Side-chain replacements in a nanobody against SpoVG

A phenylalanine on a beta strand stands out at this site on SpoVG, a bacterial septation protein. Around it lie aliphatic side chains, a helix bearing both charges, and a polar stretch of strand and loop.

Target sequence: MHITEVRITLRNDQKLRAFASITLDDCFVVRGLKVIEGSDRKMFVAMPSKKKTDGTYQDIAHPINNECRTILEDAVLTAYRKEKARQHSVVGSG

Starting nanobody: QVQLVESGGGLVQPGRSLRLSCAASGYLLFKYNTAWYRQAPGKQRELVASINPLDGIIYADSVKGRFTISRDNGKNTVYLQMNSLKPEDTAVYYCNVPSLDYWGQGTQVTVSS

Structure prediction before any mutation:
Amino acid sequence: MHITEVRITLRNDQKLRAFASITLDDCFVVRGLKVIEGSDRKMFVAMPSKKKTDGTYQDIAHPINNECRTILEDAVLTAYRKEKARQHSVVGSG
Amino acid sequence: QVQLVESGGGLVQPGRSLRLSCAASGYLLFKYNTAWYRQAPGKQRELVASINPLDGIIYADSVKGRFTISRDNGKNTVYLQMNSLKPEDTAVYYCNVPSLDYWGQGTQVTVSS
């Protein structure tokens, strides 16, 4: 499994910093990933989820081991920082 | 494998407090929606409280203002502070991570005079 593209949509919010989508092997897209700034200011990625009838959220796509989660998070956070740097270079546009 | 261990249950009198803990191994709780459920004898399991990765919190109406869910990321633990306990809070309390469909063994809370 190879992450072949990551797309970032920046958010102007304290905790939810961006939405992300990932493309796997150039043929399968997972949308609705969230880039979150935690209470310790560390960034992490939450998986796409649906609201259950009891009001809790259940991930609809997720890594099943920590190694996979790390690979996915590293790819998304790298893309996030790159997109944030690109946005920063256009400071003053508005 | 993911393991969830609940603790902190016991027998208490009405009006007293307990704090339940849910400790996890195998993954970091703050990256998932984590919930407390309870099941009284002869009743269906019901949501008590949940906390999501954005610190969004949900409480069942029956516990709002009395129970507080929180977490300590350094200890990889989610808590349920239960104040002003009533006999109707008597149940087995379960910690659950819905995304992983994994349940702890539960901890008994009994509120009786």

None of these binders was made or assayed, so the structures and the effects on binding are all predictions. Residues are numbered sequentially along each chain, not by an antibody scheme. Each variant was compared with the reference, the best design up to that point.

The first variant put proline in place of the nanobody's Ser50 in CDR2 and valine in place of Leu100 in CDR3. The old residues only grazed the target's Thr56 and His62, respectively. Computed binding went down sharply, and no reliable pose emerged. Such light contacts hardly explain that, though proline may have distorted the nanobody's strand.

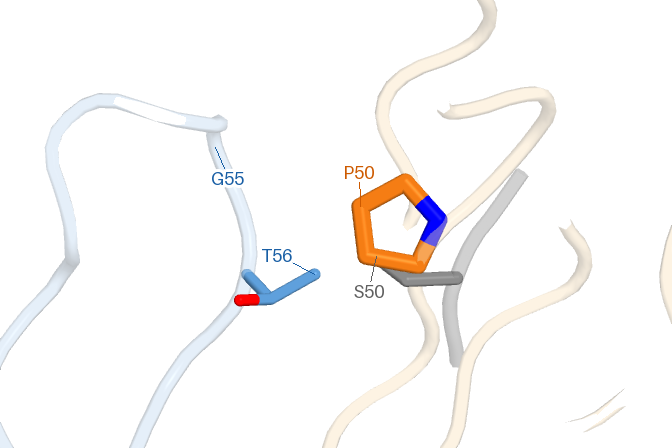
Proline in place of Ser50 near the target's Gly55 and Thr56, with the old side chain gray, the new one orange and target residues blue. These views use one predicted model apiece and draw its polar contacts as dashes; some don't hold up in repeat predictions, and the text doesn't count them.

Threonine went in place of Tyr32, a CDR1 residue that lay against the target's Arg69 and hydrogen-bonded to it. Predicted affinity was essentially unchanged, and the reference stayed. Thr32 just brushed the target's Asp59, while the binder's Lys31 moved off Arg69 and its Tyr27 settled there, perhaps compensating for the lost ring.

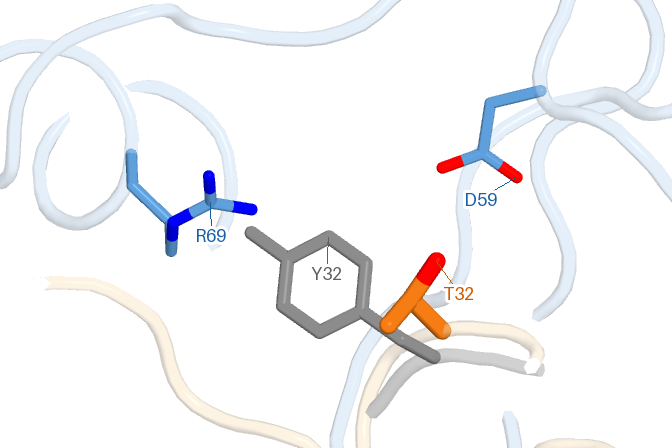
Threonine in place of Tyr32, with the target's Asp59 and Arg69.

Next came glutamate in place of Lys31 and glutamine in place of Ser50, which skimmed the target's Thr56. The lysine rested on the target's Phe44 and Arg69, tolerating the arginine's like charge, and formed a salt bridge with Glu73. The pair was predicted to weaken binding greatly and gave no dependable pose. Glutamate facing Glu73 is a plausible cause, but the glutamine may have contributed.

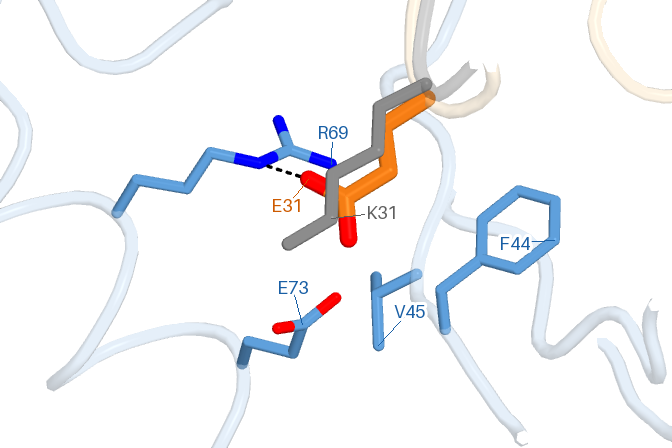
Glutamate in place of Lys31, with the target's Phe44, Arg69 and Glu73.

Leu54 in CDR2 nestled among the target's Lys15, Leu16 and Ile36. With phenylalanine in its place, predicted affinity decreased and the nanobody could not be placed with confidence. The rigid ring was probably too bulky for a patch that suited leucine.

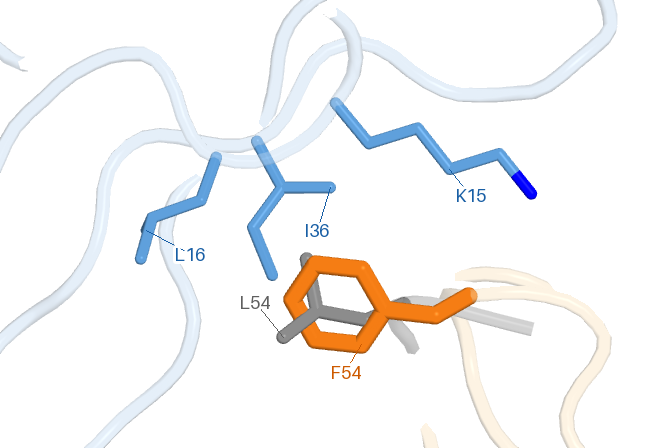
Phenylalanine in place of Leu54, with the target's Lys15, Leu16 and Ile36.

Tyrosine was tried in place of Phe30, the CDR1 ring that leaned on the target's Phe44. Computed binding held about level, and the phenylalanine was kept. Tyr30 made the same contact, which suggests that the ring did the work and the hydroxyl added little.

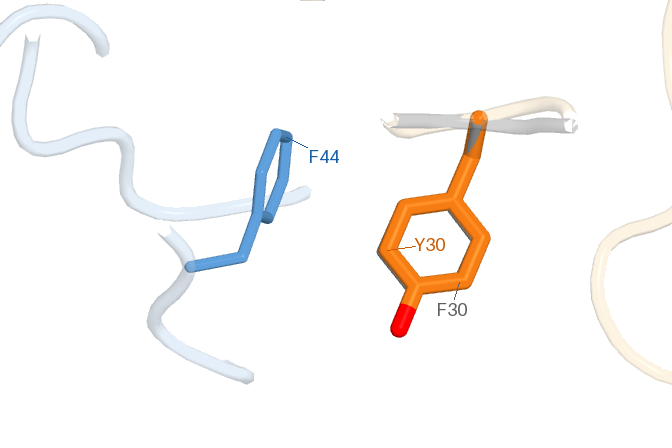
Tyrosine in place of Phe30, beside the target's Phe44.

Another variant had histidine in place of Phe30 and arginine in place of Lys31, altering both CDR1 contacts with the target's Phe44 and the salt bridge to Glu73. Computed binding went down, with no trustworthy pose. Histidine is a more polar ring, and arginine could have crowded the target's Arg69, so either might have been responsible.

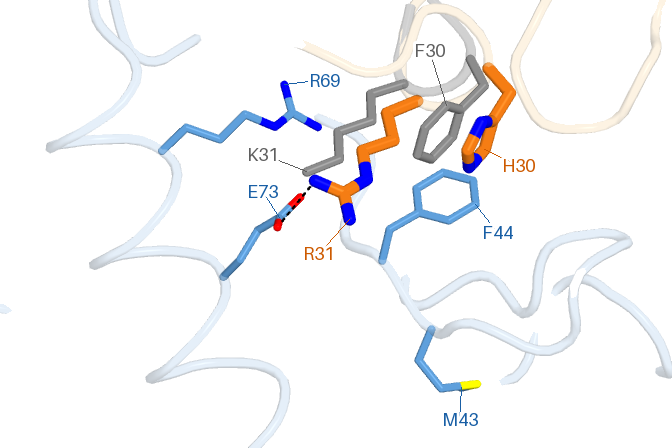
Histidine in place of Phe30 and arginine in place of Lys31, with the target's Phe44, Arg69 and Glu73.

In CDR3, Pro98 touched the target's Gln58 and hydrogen-bonded to it through the backbone. Phenylalanine in its place was predicted to weaken binding, and the pose became uncertain. There may have been too little room for a large ring against the target's strand.

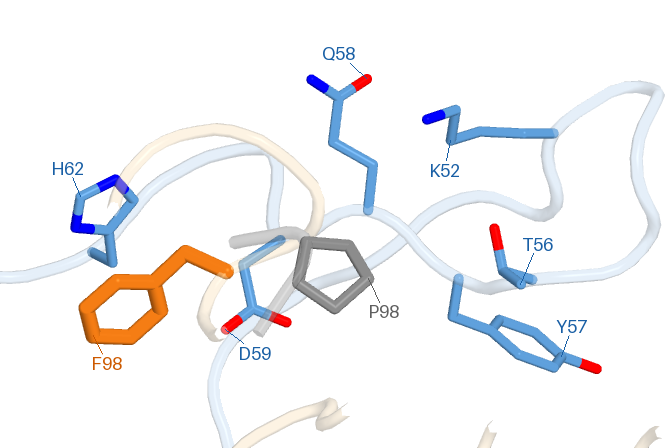
Phenylalanine in place of Pro98, with the target's Thr56, Tyr57, Gln58 and Asp59.

Isoleucine in place of Phe30 was combined with arginine in place of Lys31, again changing the residues that met the target's Phe44, Arg69 and Glu73. Predicted affinity decreased, and no convincing complex formed. Isoleucine lacks a flat face to offer Phe44, but arginine was never tried alone and could equally have been the cause.

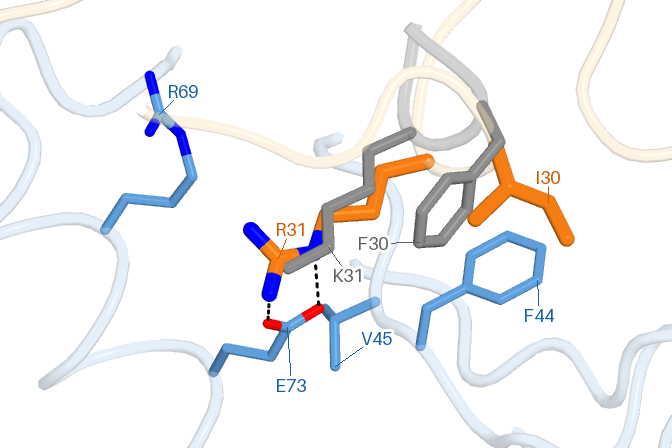
Isoleucine in place of Phe30 and arginine in place of Lys31, with the target's Phe44, Arg69 and Glu73.

Lysine then went in place of Phe30, the partner of the target's Phe44, and aspartate in place of Ser99, which hydrogen-bonded to the target's Asp59 and His62. Computed binding went down steeply, leaving no credible pose. Both replacements were suspect, since one put a charge against a hydrophobic ring and the other put an acid beside an acid.

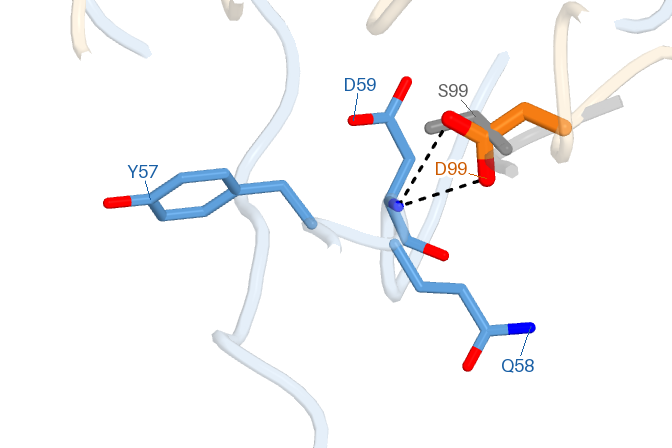
Aspartate in place of Ser99, with the target's Tyr57, Gln58 and Asp59.

Histidine in place of Lys31 changed only the residue that lay along the target's Phe44 and Arg69 and paired with Glu73. The predicted decrease in affinity was large, and the model found no firm pose. Short and mostly uncharged, histidine presumably could not reproduce the salt bridge.

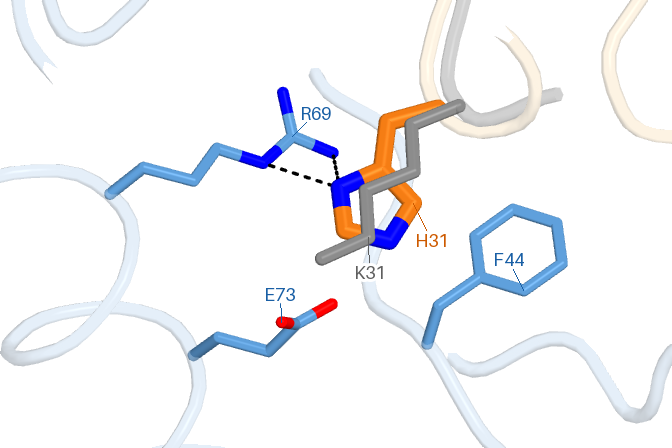
Histidine in place of Lys31, with the target's Phe44, Arg69 and Glu73.

Aspartate was put in place of Tyr32, whose side chain met the target's Arg69. This was predicted to weaken binding, and the pose was unreliable. Since threonine had been tolerated, the trouble was probably the new charge, which may have been repelled by the target's Asp59.

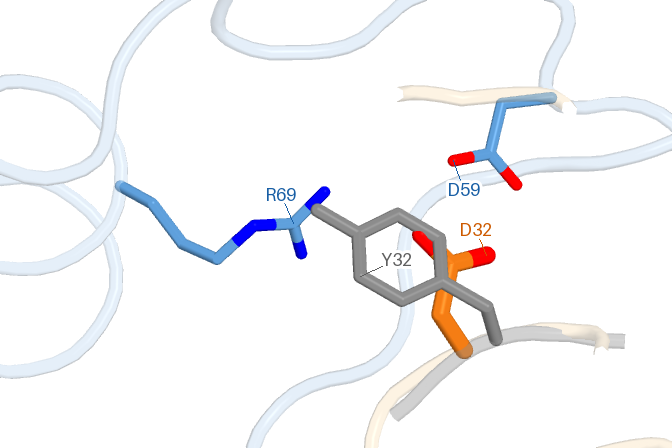
Aspartate in place of Tyr32, with the target's Asp59 and Arg69.

Glutamate in place of Gly26 in CDR1 came with asparagine in place of Asp55 in CDR2. The glycine's backbone hydrogen-bonded to the target's Asn66, and the aspartate formed a salt bridge with the target's Lys15. Computed binding went down, without a well-defined pose. Losing that charge pair is a reasonable explanation, although the two effects were not separated.

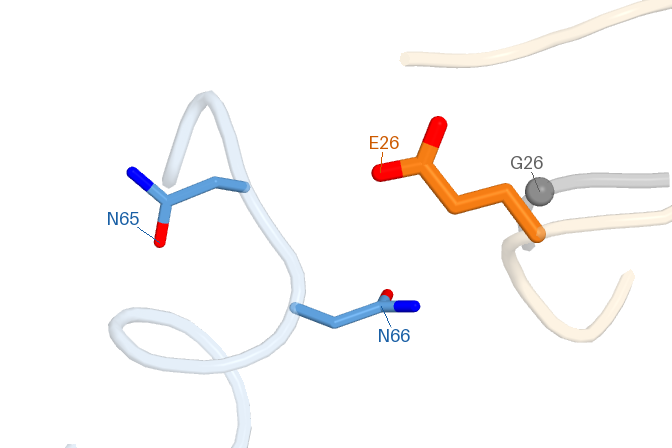
Glutamate in place of Gly26, with the target's Asn65 and Asn66.

Valine was tried in place of Pro98, the CDR3 contact with the target's Gln58. Predicted affinity increased greatly, and this became the reference. Val98 sat against the target's Thr56, and the binder's Leu100 closed onto His62. Ser99 traded its earlier hydrogen bonds for one between its backbone and that of the target's Asp59. Removing proline probably let the loop line up with the target's strand, while valine fitted where phenylalanine had not.

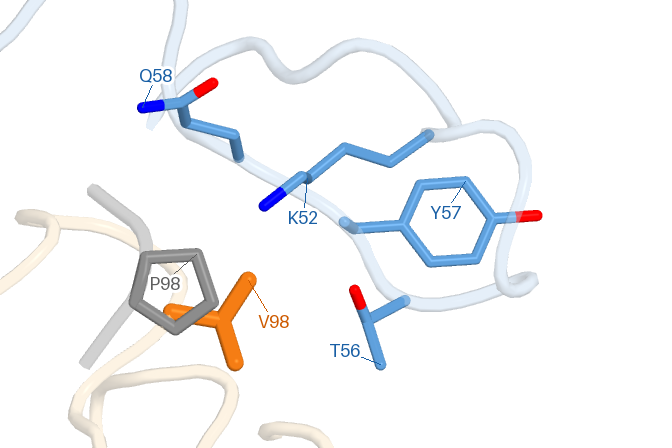
Valine in place of Pro98, with the target's Lys52, Thr56, Tyr57 and Gln58.

On that background, aspartate went in place of Phe30, opposite the target's Phe44. Computed binding went down a long way, and no secure pose remained. A small charged group was likely a poor cover for the target's hydrophobic ring.

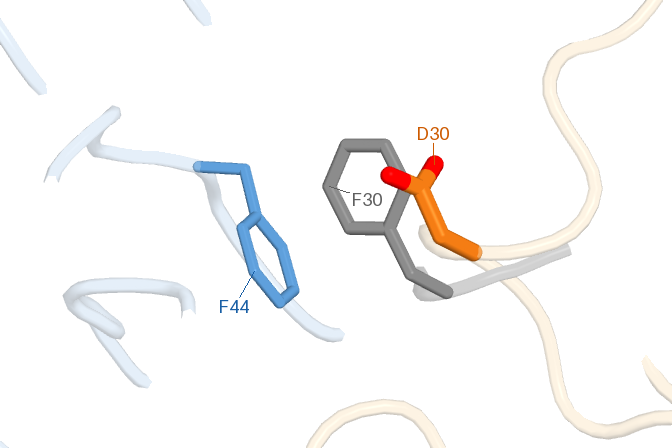
Aspartate in place of Phe30, beside the target's Phe44.

The next variant had proline in place of Gly26, whose backbone bonded to the target's Asn66, and isoleucine in place of Leu100, which rested on the target's His62. It was predicted to strengthen binding, and both replacements entered the reference. Ile100 kept the His62 contact and Pro26 only grazed Asn66, while the binder's Ser99 packed less closely on Asp59. The binder's Tyr27 now lay against the target's Asn65 and Asn66 and hydrogen-bonded to the Asn65 backbone. That may explain the gain, but neither replacement could be credited alone.

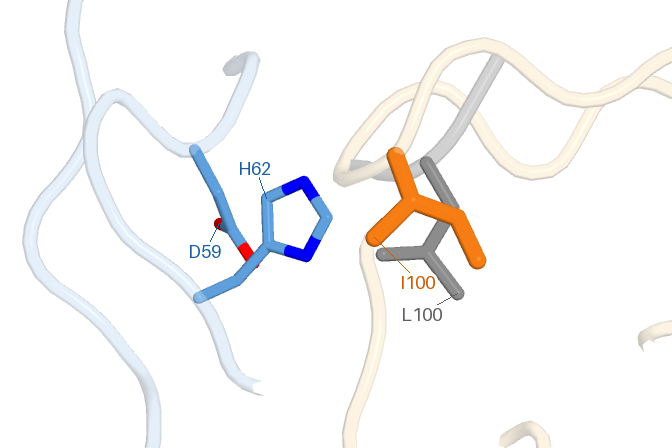
Isoleucine in place of Leu100, with the target's Asp59 and His62.

Ile58 in CDR2 lay over the target's Gly55. With asparagine in its place, predicted affinity decreased. Asn58 made no lasting contact with the target, perhaps because it was too short and polar to cover the backbone that glycine leaves exposed.

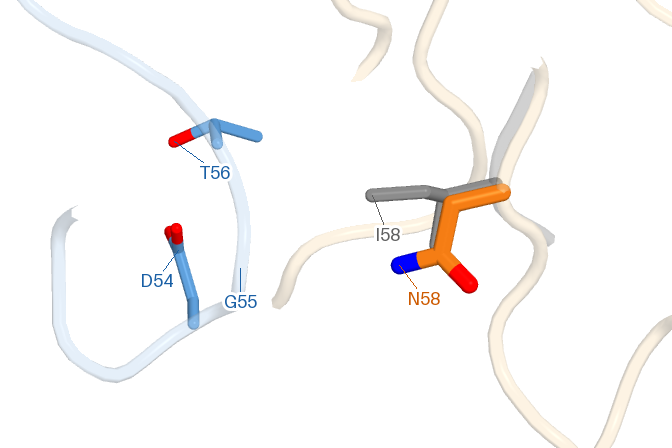
Asparagine in place of Ile58, with the target's Asp54, Gly55 and Thr56.

Valine went in place of Pro53, a CDR2 residue touching the target's Phe44. Computed binding went up, and the replacement was carried forward. Val53 reached the target's Ile36 as well as Phe44, so its branched side chain apparently filled this hydrophobic patch more fully.

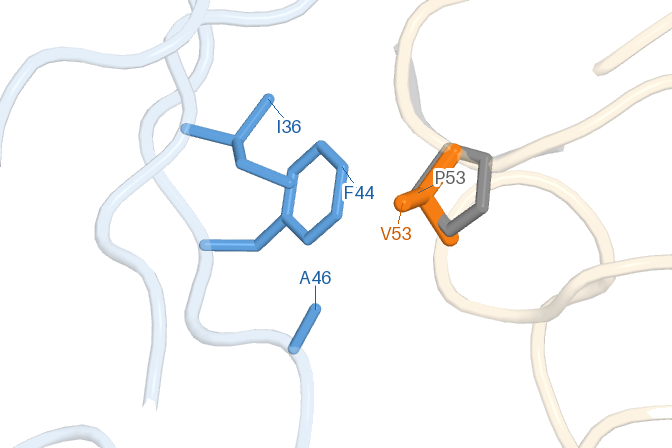
Valine in place of Pro53, with the target's Ile36, Phe44 and Ala46.

Glycine was restored in place of Pro26, which brushed the target's Asn66, alongside lysine in place of Ile58, which covered the target's Gly55. Predicted affinity hardly moved, so neither was kept. Gly26 regained its backbone bond to Asn66, Lys58 hydrogen-bonded to the backbone of the target's Asp54, and Val53 also touched the target's Ala46. The new bonds may simply have offset the lost packing.

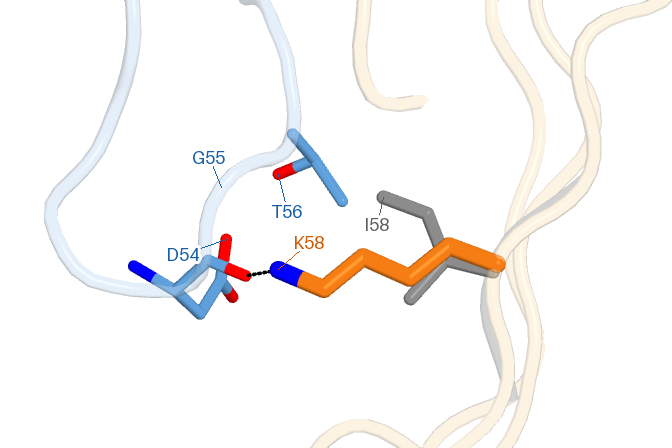
Lysine in place of Ile58, with the target's Asp54, Gly55 and Thr56.

Valine was put in place of Ser99, whose backbone paired with that of the target's Asp59. This was predicted to weaken binding severely, and no clear pose was found. A backbone bond alone does not explain it, but a branched, nonpolar side chain may have fitted badly beside Asp59.

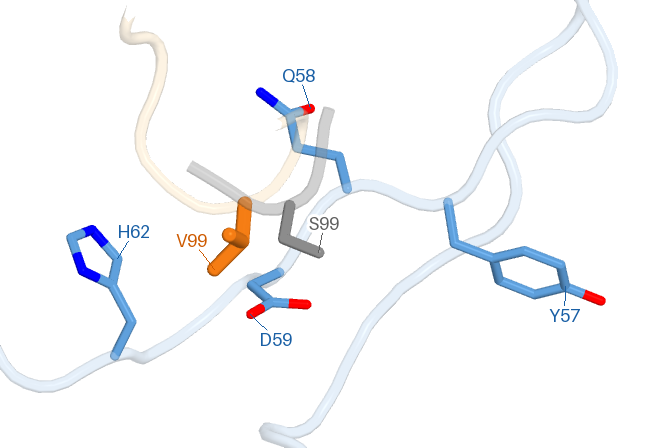
Valine in place of Ser99, with the target's Tyr57, Gln58, Asp59 and His62.

The best design overall carried Pro26, Val53, Val98 and Ile100. Its predicted affinity was far above that of the starting nanobody, and its interface was modelled with confidence.

Final nanobody: QVQLVESGGGLVQPGRSLRLSCAASPYLLFKYNTAWYRQAPGKQRELVASINVLDGIIYADSVKGRFTISRDNGKNTVYLQMNSLKPEDTAVYYCNVVSIDYWGQGTQVTVSS

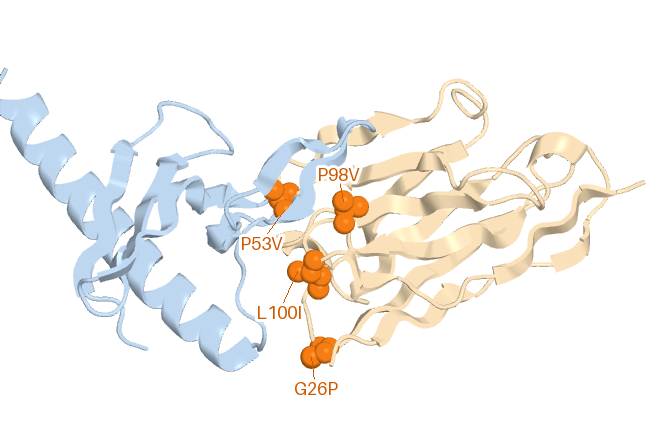
The final complex, with the target pale blue, the binder pale orange and the side chains that differ from the start as orange spheres.

For this target, the predictions favor hydrophobic cover over its Phe44, Ile36 and Leu16, supplied by phenylalanine or tyrosine at binder position 30, valine at 53 and leucine at 54. Beside that patch they favor lysine at 31 facing the target's Glu73. Asp55, paired with the target's Lys15, also looks worth keeping, though it was never changed alone. Along the target's strand they favor valine at 98, serine at 99 for backbone pairing with Asp59, and an aliphatic residue at 100 against His62. Position 58 seems to need a side chain that reaches the target's backbone around Gly55, while position 32 accepted tyrosine or threonine.

The predictions argue against aspartate at binder positions 30 or 32, histidine at 31, phenylalanine at 54 or 98, asparagine at 58 and valine at 99. They also favor valine over proline at 53 and 98, where the nanobody's loops meet the target's strands.